The target was a precorrin-2 dehydrogenase/sirohydrochlorin ferrochelatase family protein from an unclassified Thiomicrorhabdus.

Target sequence: MGYLPIWINIKNEHCLVVGGGSIAARRADQFIKAGAIVTVIAPELKSEMKHHLANGDIVWDVDTFSADTMAHLPHPKYVISAIEDDSITQAVFRYCKHHNIPINVAGQAEICDFMLPAIIDL

Starting minibinder sequence: MKSKTFFHERDGRRLRIEIFGEEDGGKFRFYVFVIVDNPNERYVINDDEERDEILEEAEDELQDFIDEFIEEARRR

Computed backbone of the complex, before any changes:
Amino acid sequence: MGYLPIWINIKNEHCLVVGGGSIAARRADQFIKAGAIVTVIAPELKSEMKHHLANGDIVWDVDTFSADTMAHLPHPKYVISAIEDDSITQAVFRYCKHHNIPINVAGQAEICDFMLPAIIDL
Amino acid sequence: MKSKTFFHERDGRRLRIEIFGEEDGGKFRFYVFVIVDNPNERYVINDDEERDEILEEAEDELQDFIDEFIEEARRR
Repeated sequence: MGYLPIWINIKNEHCLVVGGGSIAARRADQFIKAGAIVTVIAPELKSEMKHHLANGDIVWDVDTFSADTMAHLPHPKYVISAIEDDSITQAVFRYCKHHNIPINVAGQAEICDFMLPAIIDL
Repeated sequence: MKSKTFFHERDGRRLRIEIFGEEDGGKFRFYVFVIVDNPNERYVINDDEERDEILEEAEDELQDFIDEFIEEARRR
């Protein structure tokens, strides 16, 4: 695969995270730190993601991902899928490919359109 | 923006670690990528736990860069 490091400005851009668990929360944190407008689609949130919600850092769409869910959201500039359900992951992937939205699938680097760094704040 | 590249080896794979630093209003942020960098295999490690383990093993090199970056920024 060919990697080109770039700096993107996503401040106030819409970004989507599918999943409410600890992996999703860590990925959402990266979008939050960049100043993005973050929507999270999940039927439930785990404690780390609940902290983001309580801080006002995310918009929670209480749902399971589907193409119908996306019709009610602003078009995302970037998508992260961080959910264990394989069929939901494939649905997110197909949606993003059909609409030319860059996607990162947690745990599946080979199908990601972009990669995220570790971020260390001091 | 200042950066550094250094190499690490884990489980028979050569890893390239790239760290980038920035300062904004007295706050410091660093971005770290871990890249498998072998002749026939090149990709960015996307798994948070695997990346964190590698970064712990490279803690001294990362901390050296971080310390130098902060010291230089404070001298400006």

All structures and outcomes below were computed predictions, not laboratory measurements.

## Trial 1: Strands 3 and 4

The binder received F30N and F33A in strand 3, with Y43F and V44A in strand 4. Predicted affinity was far lower than at the start, and no reliable complex emerged. Originally, binder Phe30 had rested against target Leu122, Phe33 against target Leu116 and Pro117, and both Tyr43 and Val44 against target Tyr3. Removing so much nonpolar surface probably undermined the interface.

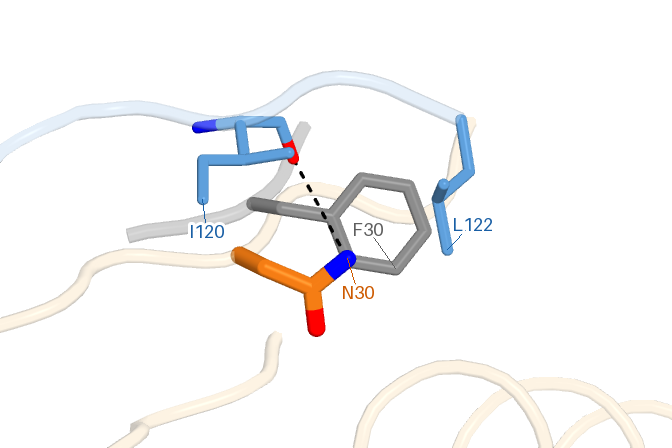
F30N beside target Ile120 and Leu122, with the old side chain gray, the new one orange and target residues blue. Here and below, any dashes link polar atoms that lie close in one sampled model; only those that persist from model to model count as bonds in the text.

## Trial 2: A hydroxyl and a longer amide

F20Y in strand 2 and the loop replacement N46Q together raised predicted affinity, making this design the current lead. Binder Tyr20 still lay against target Trp7. Binder Gln46 gave up a side-chain hydrogen bond to target Arg27 and contact with Ala109, but kept the bond to target Asn104 and added one to the backbone of Leu116. Its longer reach may have helped, though neither replacement was tested alone.

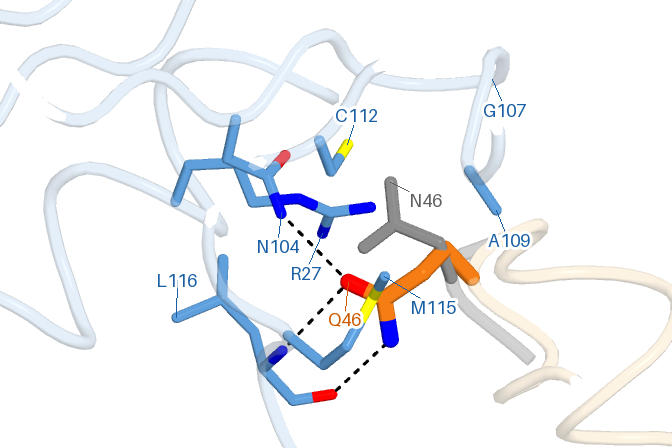
N46Q among target Arg27, Asn104, Met115 and Leu116.

## Trial 3: Two arginines and a ring

F28Q and R29G in strand 3 accompanied R51F in the helix. Predicted affinity fell sharply, and the binder could not be placed with confidence. In the current lead, Arg29 formed a salt bridge with target Asp121 and a hydrogen bond to the backbone of target Lys33. Glycine could supply neither, and its flexibility may also have loosened the strand.

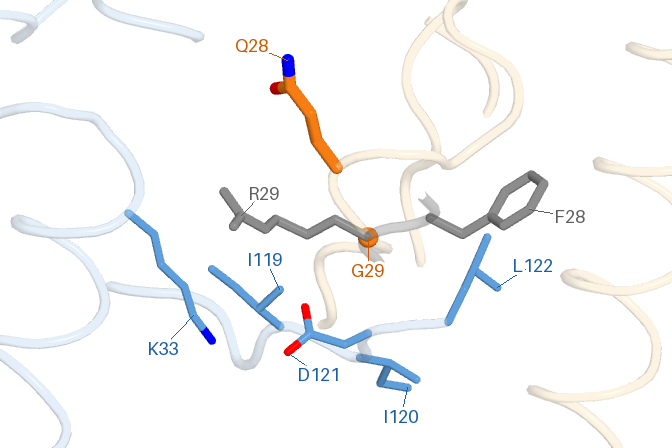
R29G and F28Q near target Lys33, Asp121 and Leu122.

## Trial 4: Along strand 3

With R29Y and V32L, predicted affinity was lower. Binder Leu32 preserved backbone pairing with target Ala118 and added packing against Ala118 and Ile120. Binder Tyr29, however, merely touched target Asp121, losing the salt bridge and the contacts with target Lys33 and Ile119. The added packing apparently could not make up for the arginine.

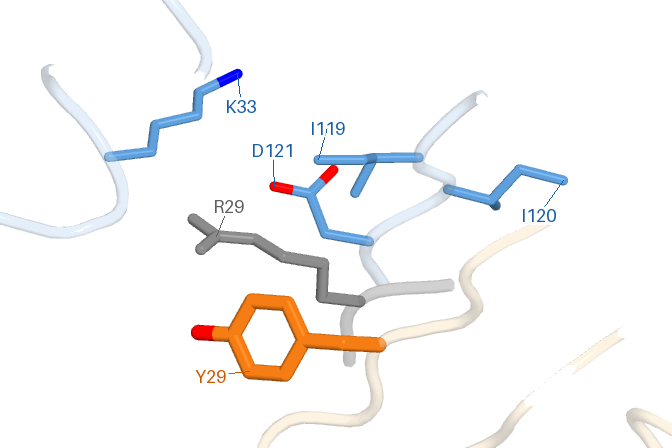
R29Y beside target Lys33, Ile119 and Asp121.

## Trial 5: Charge reversal at 29

M1A at the amino terminus joined R29E, F33Y and Q46N. The result was much lower predicted affinity, with no dependable binding arrangement. Binder Glu29 would have brought a negative charge to target Asp121, so repulsion was a plausible cause, although the other replacements may have contributed.

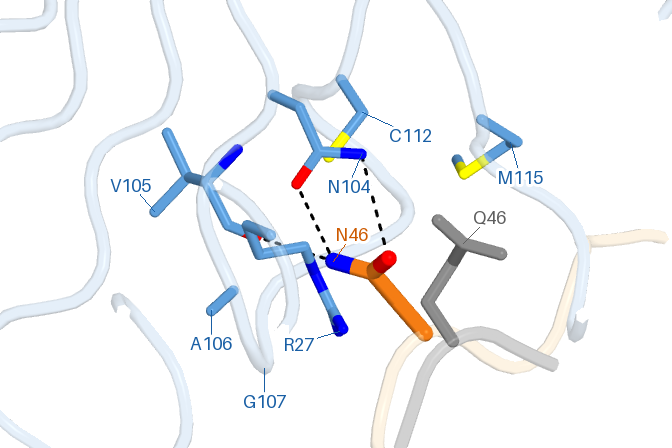
Q46N near target Arg27, Asn104 and Met115.

## Trial 6: Rings to isoleucines

F30I and Y43I left predicted affinity about the same, and neither was kept. Binder Ile30 retained both backbone pairing with target Ile120 and packing against Leu122, suggesting that a nonpolar side chain could serve here without a ring. Binder position 43 only grazed the target in either form.

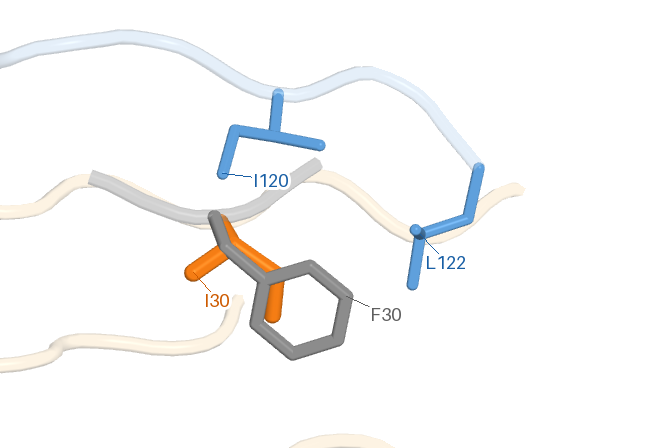
F30I alongside target Ile120 and Leu122.

## Trial 7: Three charged positions

R42D in strand 4, with R51Q and D67N in the helix, made little difference to predicted affinity, so the current lead stayed. Binder Gln51 maintained contact with target Ala118, removed a positive charge near target Arg27 and hydrogen-bonded to Arg26. That seemingly favorable exchange brought no net gain. Binder positions 42 and 67 had little or no target contact.

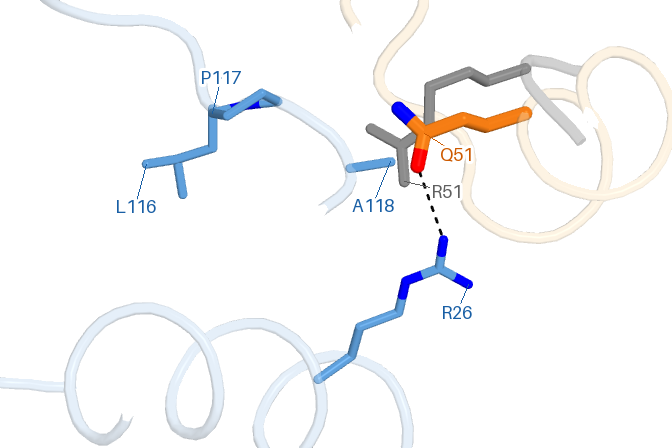
R51Q near target Arg26, Leu116 and Ala118.

## Trial 8: Nonpolar helix positions

R42D returned alongside the helix replacements L55I and I66M. Predicted affinity was higher, and all three entered the current lead. Binder Ile66 had scarcely reached target Ile120 and Leu122, whereas the longer, flexible methionine settled against both. This seemed the likeliest contribution, since binder positions 42 and 55 remained peripheral. Binder Arg51 also gained a hydrogen bond to the backbone of target Leu116.

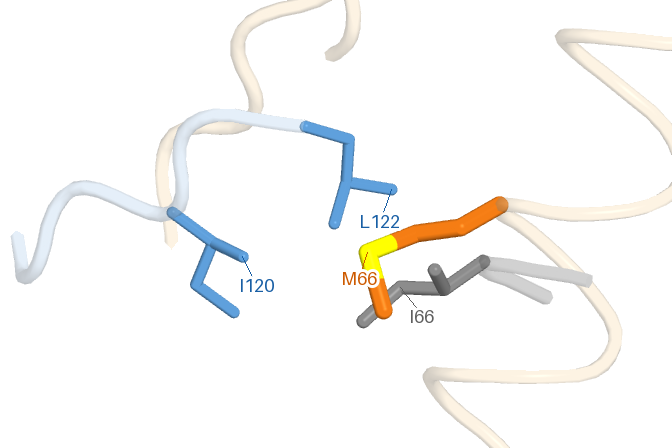
I66M beside target Ile120 and Leu122.

## Trial 9: Starting residues restored

Y20F, D42R, Q46N and I55L lowered predicted affinity. Only binder Met66 now differed from the start, so the reverted positions evidently mattered as a group. Binder Asn46 made hydrogen bonds to target Arg27, Asn104 and Val105, but neither it nor binder Arg51 bonded to the backbone of target Leu116, which may explain the decline.

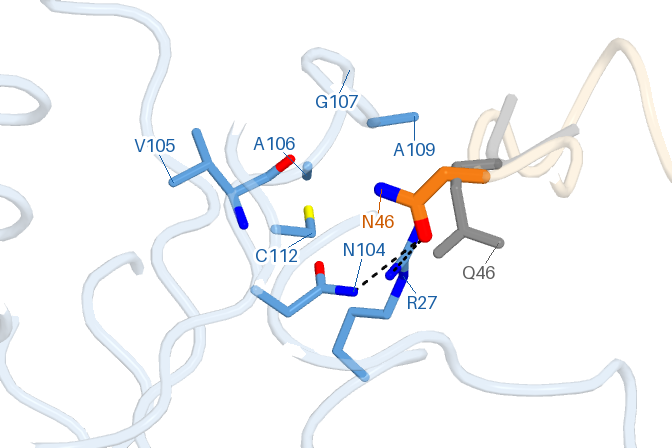
Q46N among target Arg27, Asn104, Val105 and Ala109.

## Trial 10: Redistributing aromatic rings

Y20N, F33V and R51Y gave far lower predicted affinity. Binder Asn20 still touched target Trp7, but the smaller binder Val33 lost target Leu116 and held only Pro117. Binder Tyr51 stayed against target Ala118 without arginine's hydrogen bond to Leu116. Losing both kinds of contact with this leucine was probably costly.

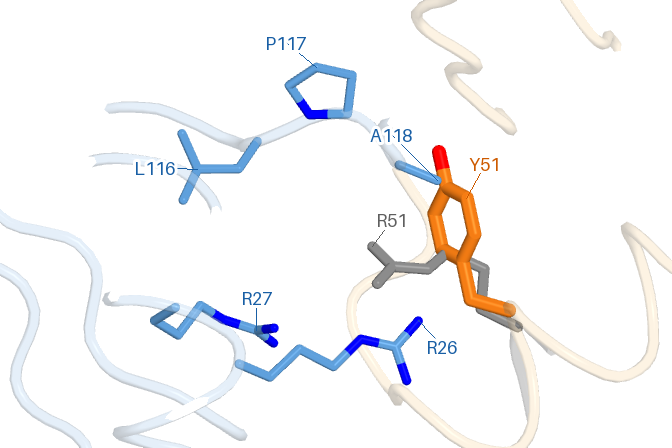
R51Y near target Arg26, Arg27, Leu116 and Ala118.

## Trial 11: Shorter amide, longer acid

Q46N was paired with D48E in the helix, and predicted affinity dropped. Binder Glu48 preserved the salt bridges to target Arg26 and Arg27, while binder Asn46 traded target Met115 and Leu116 for Val105 and Ala109. Binder Arg29 also lost its hydrogen bond to target Lys33. Either replacement could have been responsible.

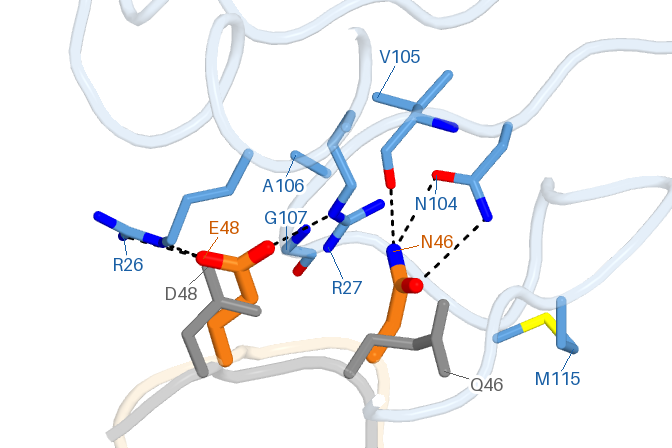
Q46N and D48E with target Arg26, Arg27, Asn104 and Met115.

## Trial 12: Moving charge and bulk

After F33E, V44F, D48W and R51E, predicted affinity was much lower and the binder's placement uncertain. Binder Glu33 would have put a charge against nonpolar target Leu116 and Pro117, while binder Trp48 could not form salt bridges with target Arg26 and Arg27. Both were likely mismatches, though their effects were not separated.

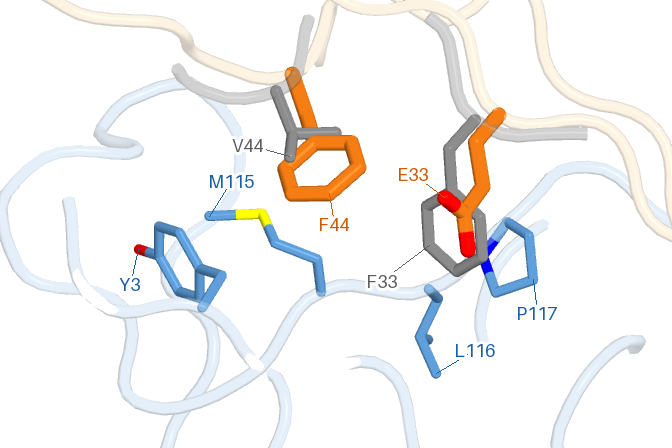
V44F and F33E near target Tyr3, Met115, Leu116 and Pro117.

## Trial 13: A proline and a loop acid

V32I, V44P, Q46D and D67N left predicted affinity essentially unchanged and were not adopted. Binder Asp46 gained a salt bridge to target Arg27 but lost glutamine's contacts with target Asn104, Met115 and Leu116. Binder Pro44, lacking an amide hydrogen, lost the backbone bond to target Tyr3, while binder Ile32 added packing against target Ile120. Gains and losses may have canceled.

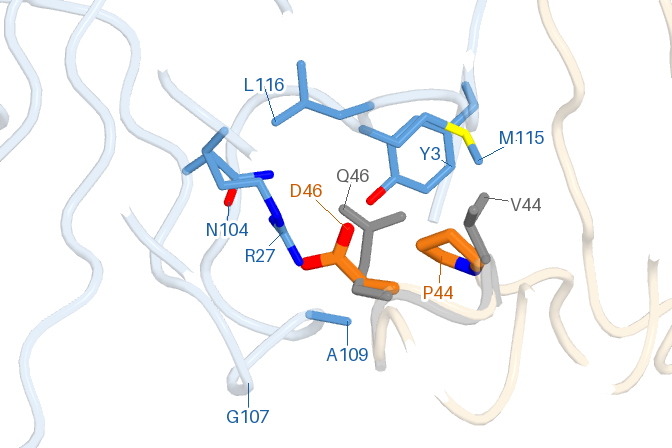
Q46D and V44P among target Tyr3, Arg27, Asn104 and Met115.

## Trial 14: Two conservative replacements

Y20F with D48E produced lower predicted affinity. Binder Phe20 contacted target Pro5 and Trp7, and binder Glu48 still paired with target Arg26 and Arg27. Nearby, however, binder Asp52 lost its salt bridge to target Arg26, and binder Arg51 its bond to target Leu116. The longer acid may have disturbed its neighbors, although the missing tyrosine hydroxyl could also have mattered.

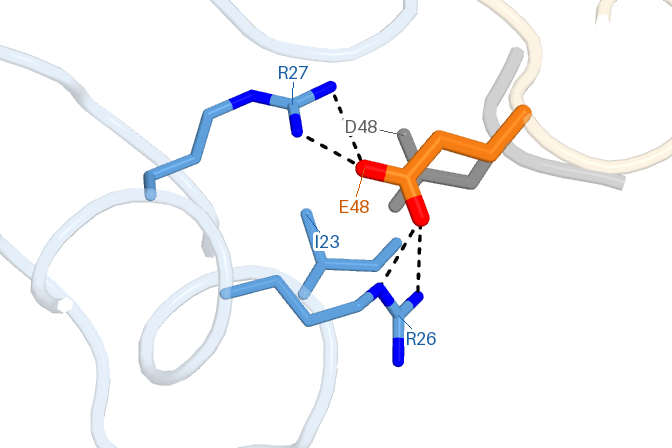
D48E beside target Ile23, Arg26 and Arg27.

## Trial 15: Across the sheet

E22D in strand 2 came with F30R and D42S, and predicted affinity declined. Binder Arg30 kept its backbone pairing but shifted its packing from target Leu122 to Ile120, which binder Met66 no longer packed against. A charge probably suited this nonpolar patch poorly. Binder positions 22 and 42 lost only marginal contacts.

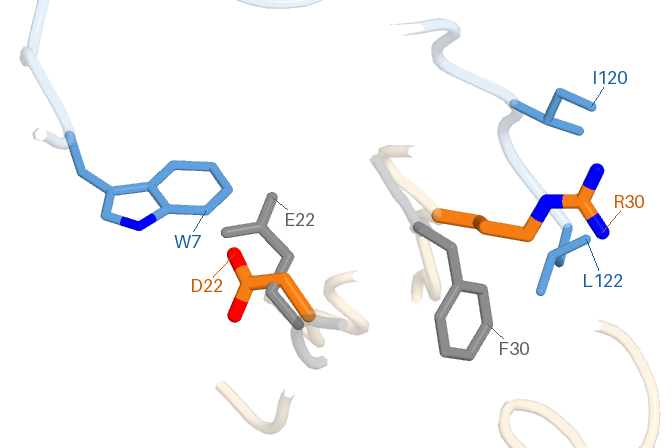
F30R and E22D with target Trp7, Ile120 and Leu122.

## Trial 16: Strand 2 and the loops

K2Q near the amino terminus, G21A and E22A in strand 2, and Q46D were combined. Predicted affinity rose, and all four passed into the current lead. Binder Ala22 nestled against target Trp7, which glutamate had only brushed, while binder Tyr20 now lay against target Pro5. Binder Asp46 exchanged hydrogen bonds to target Asn104 and Leu116 for a salt bridge to Arg27 and a bond to the backbone of Gly107. Because Q46D had brought no net gain in trial 13, the alanines may have contributed; binder Gln2 made no lasting contact.

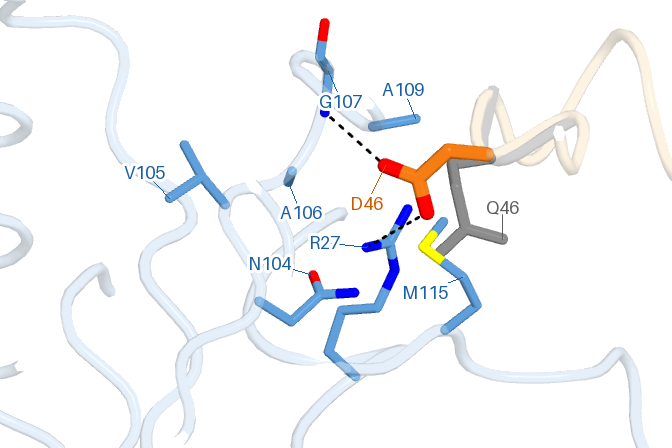
Q46D among target Arg27, Asn104, Gly107 and Met115.

## Trial 17: The rings of strand 3

F30W, Y31R, F33Y and V44L sent predicted affinity far lower, leaving no trustworthy complex. In the current lead, Tyr31 had lain against target Trp7, Pro117 and Ile119. Arginine probably fitted that nonpolar surface badly, and the other, enlarged side chains may have caused crowding.

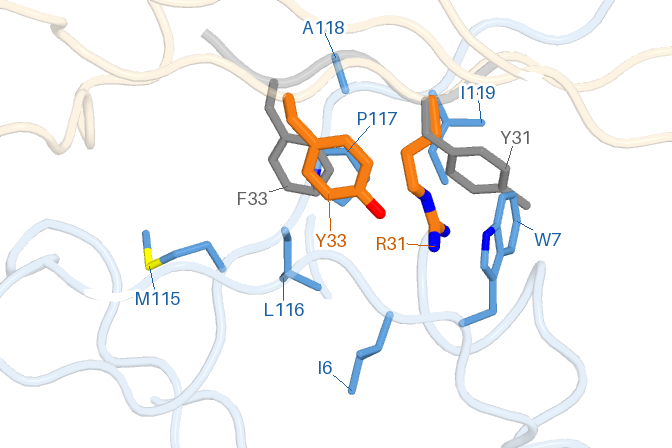
Y31R and F33Y, laid onto the earlier design's pose, near target Trp7, Leu116, Pro117 and Ile119.

## Trial 18: Smaller side chains

With Y20F, F30I and R51A, predicted affinity fell steeply. Binder Phe20 and Ile30 kept their predecessors' contacts, but binder Ala51 lost both the bond to target Leu116 and the packing against Ala118. Binder Met66 also slipped off target Ile120. Since F30I had been tolerated in trial 6, shortening the arginine was the leading suspect, though Y20F could have shared the blame.

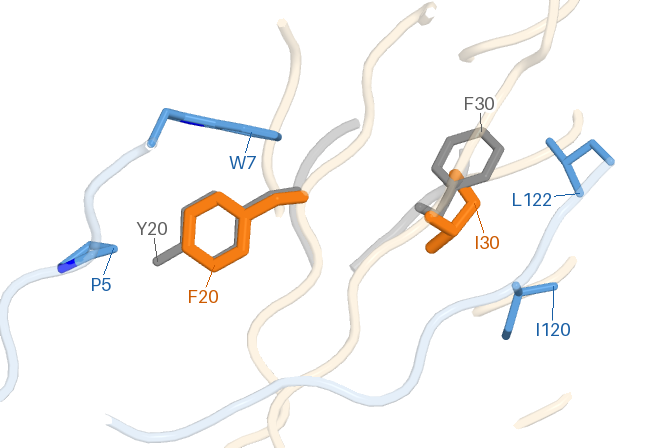
F30I and Y20F with target Pro5, Trp7, Ile120 and Leu122.

## What the predictions favored

The best design came from trial 16, with far higher predicted affinity than the start and a confidently modelled interface. It carried K2Q, F20Y, G21A, E22A, R42D, N46D, L55I and I66M.

Final sequence: MQSKTFFHERDGRRLRIEIYAAEDGGKFRFYVFVIVDNPNEDYVIDDDEERDEIIEEAEDELQDFMDEFIEEARRR

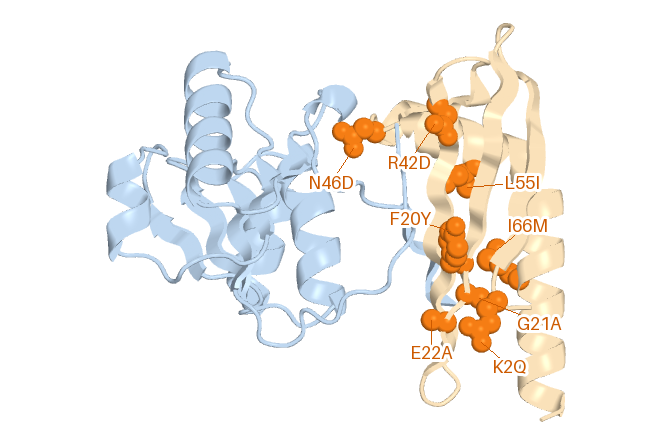
The whole final complex, with the target pale blue, the binder pale orange and side chains that differ from the start as orange spheres.

Because replacements came in groups, preferences at single positions remained inferences. The predictions favored a binder strand whose backbone at positions 28, 30 and 32 paired with target Leu122, Ile120 and Ala118. Around it they favored nonpolar packing from binder Phe or Ile at 30, Tyr31, Phe33, Val44 and Met66, with binder Tyr20 and a small Ala22 covering target Pro5 and Trp7.

Among polar contacts, they favored binder Arg29 opposite target Asp121, and binder aspartates at 46, 48 and 52 facing target Arg26 and Arg27. Glutamine also served at binder position 46, while position 51 suited a long hydrogen-bond donor, arginine or glutamine. The binder changes to avoid, judging by lower predicted affinity, were replacing Arg29, putting charge at 30, 31 or 33, shrinking Phe33, enlarging Asp48, and placing alanine, glutamate or an aromatic ring at 51.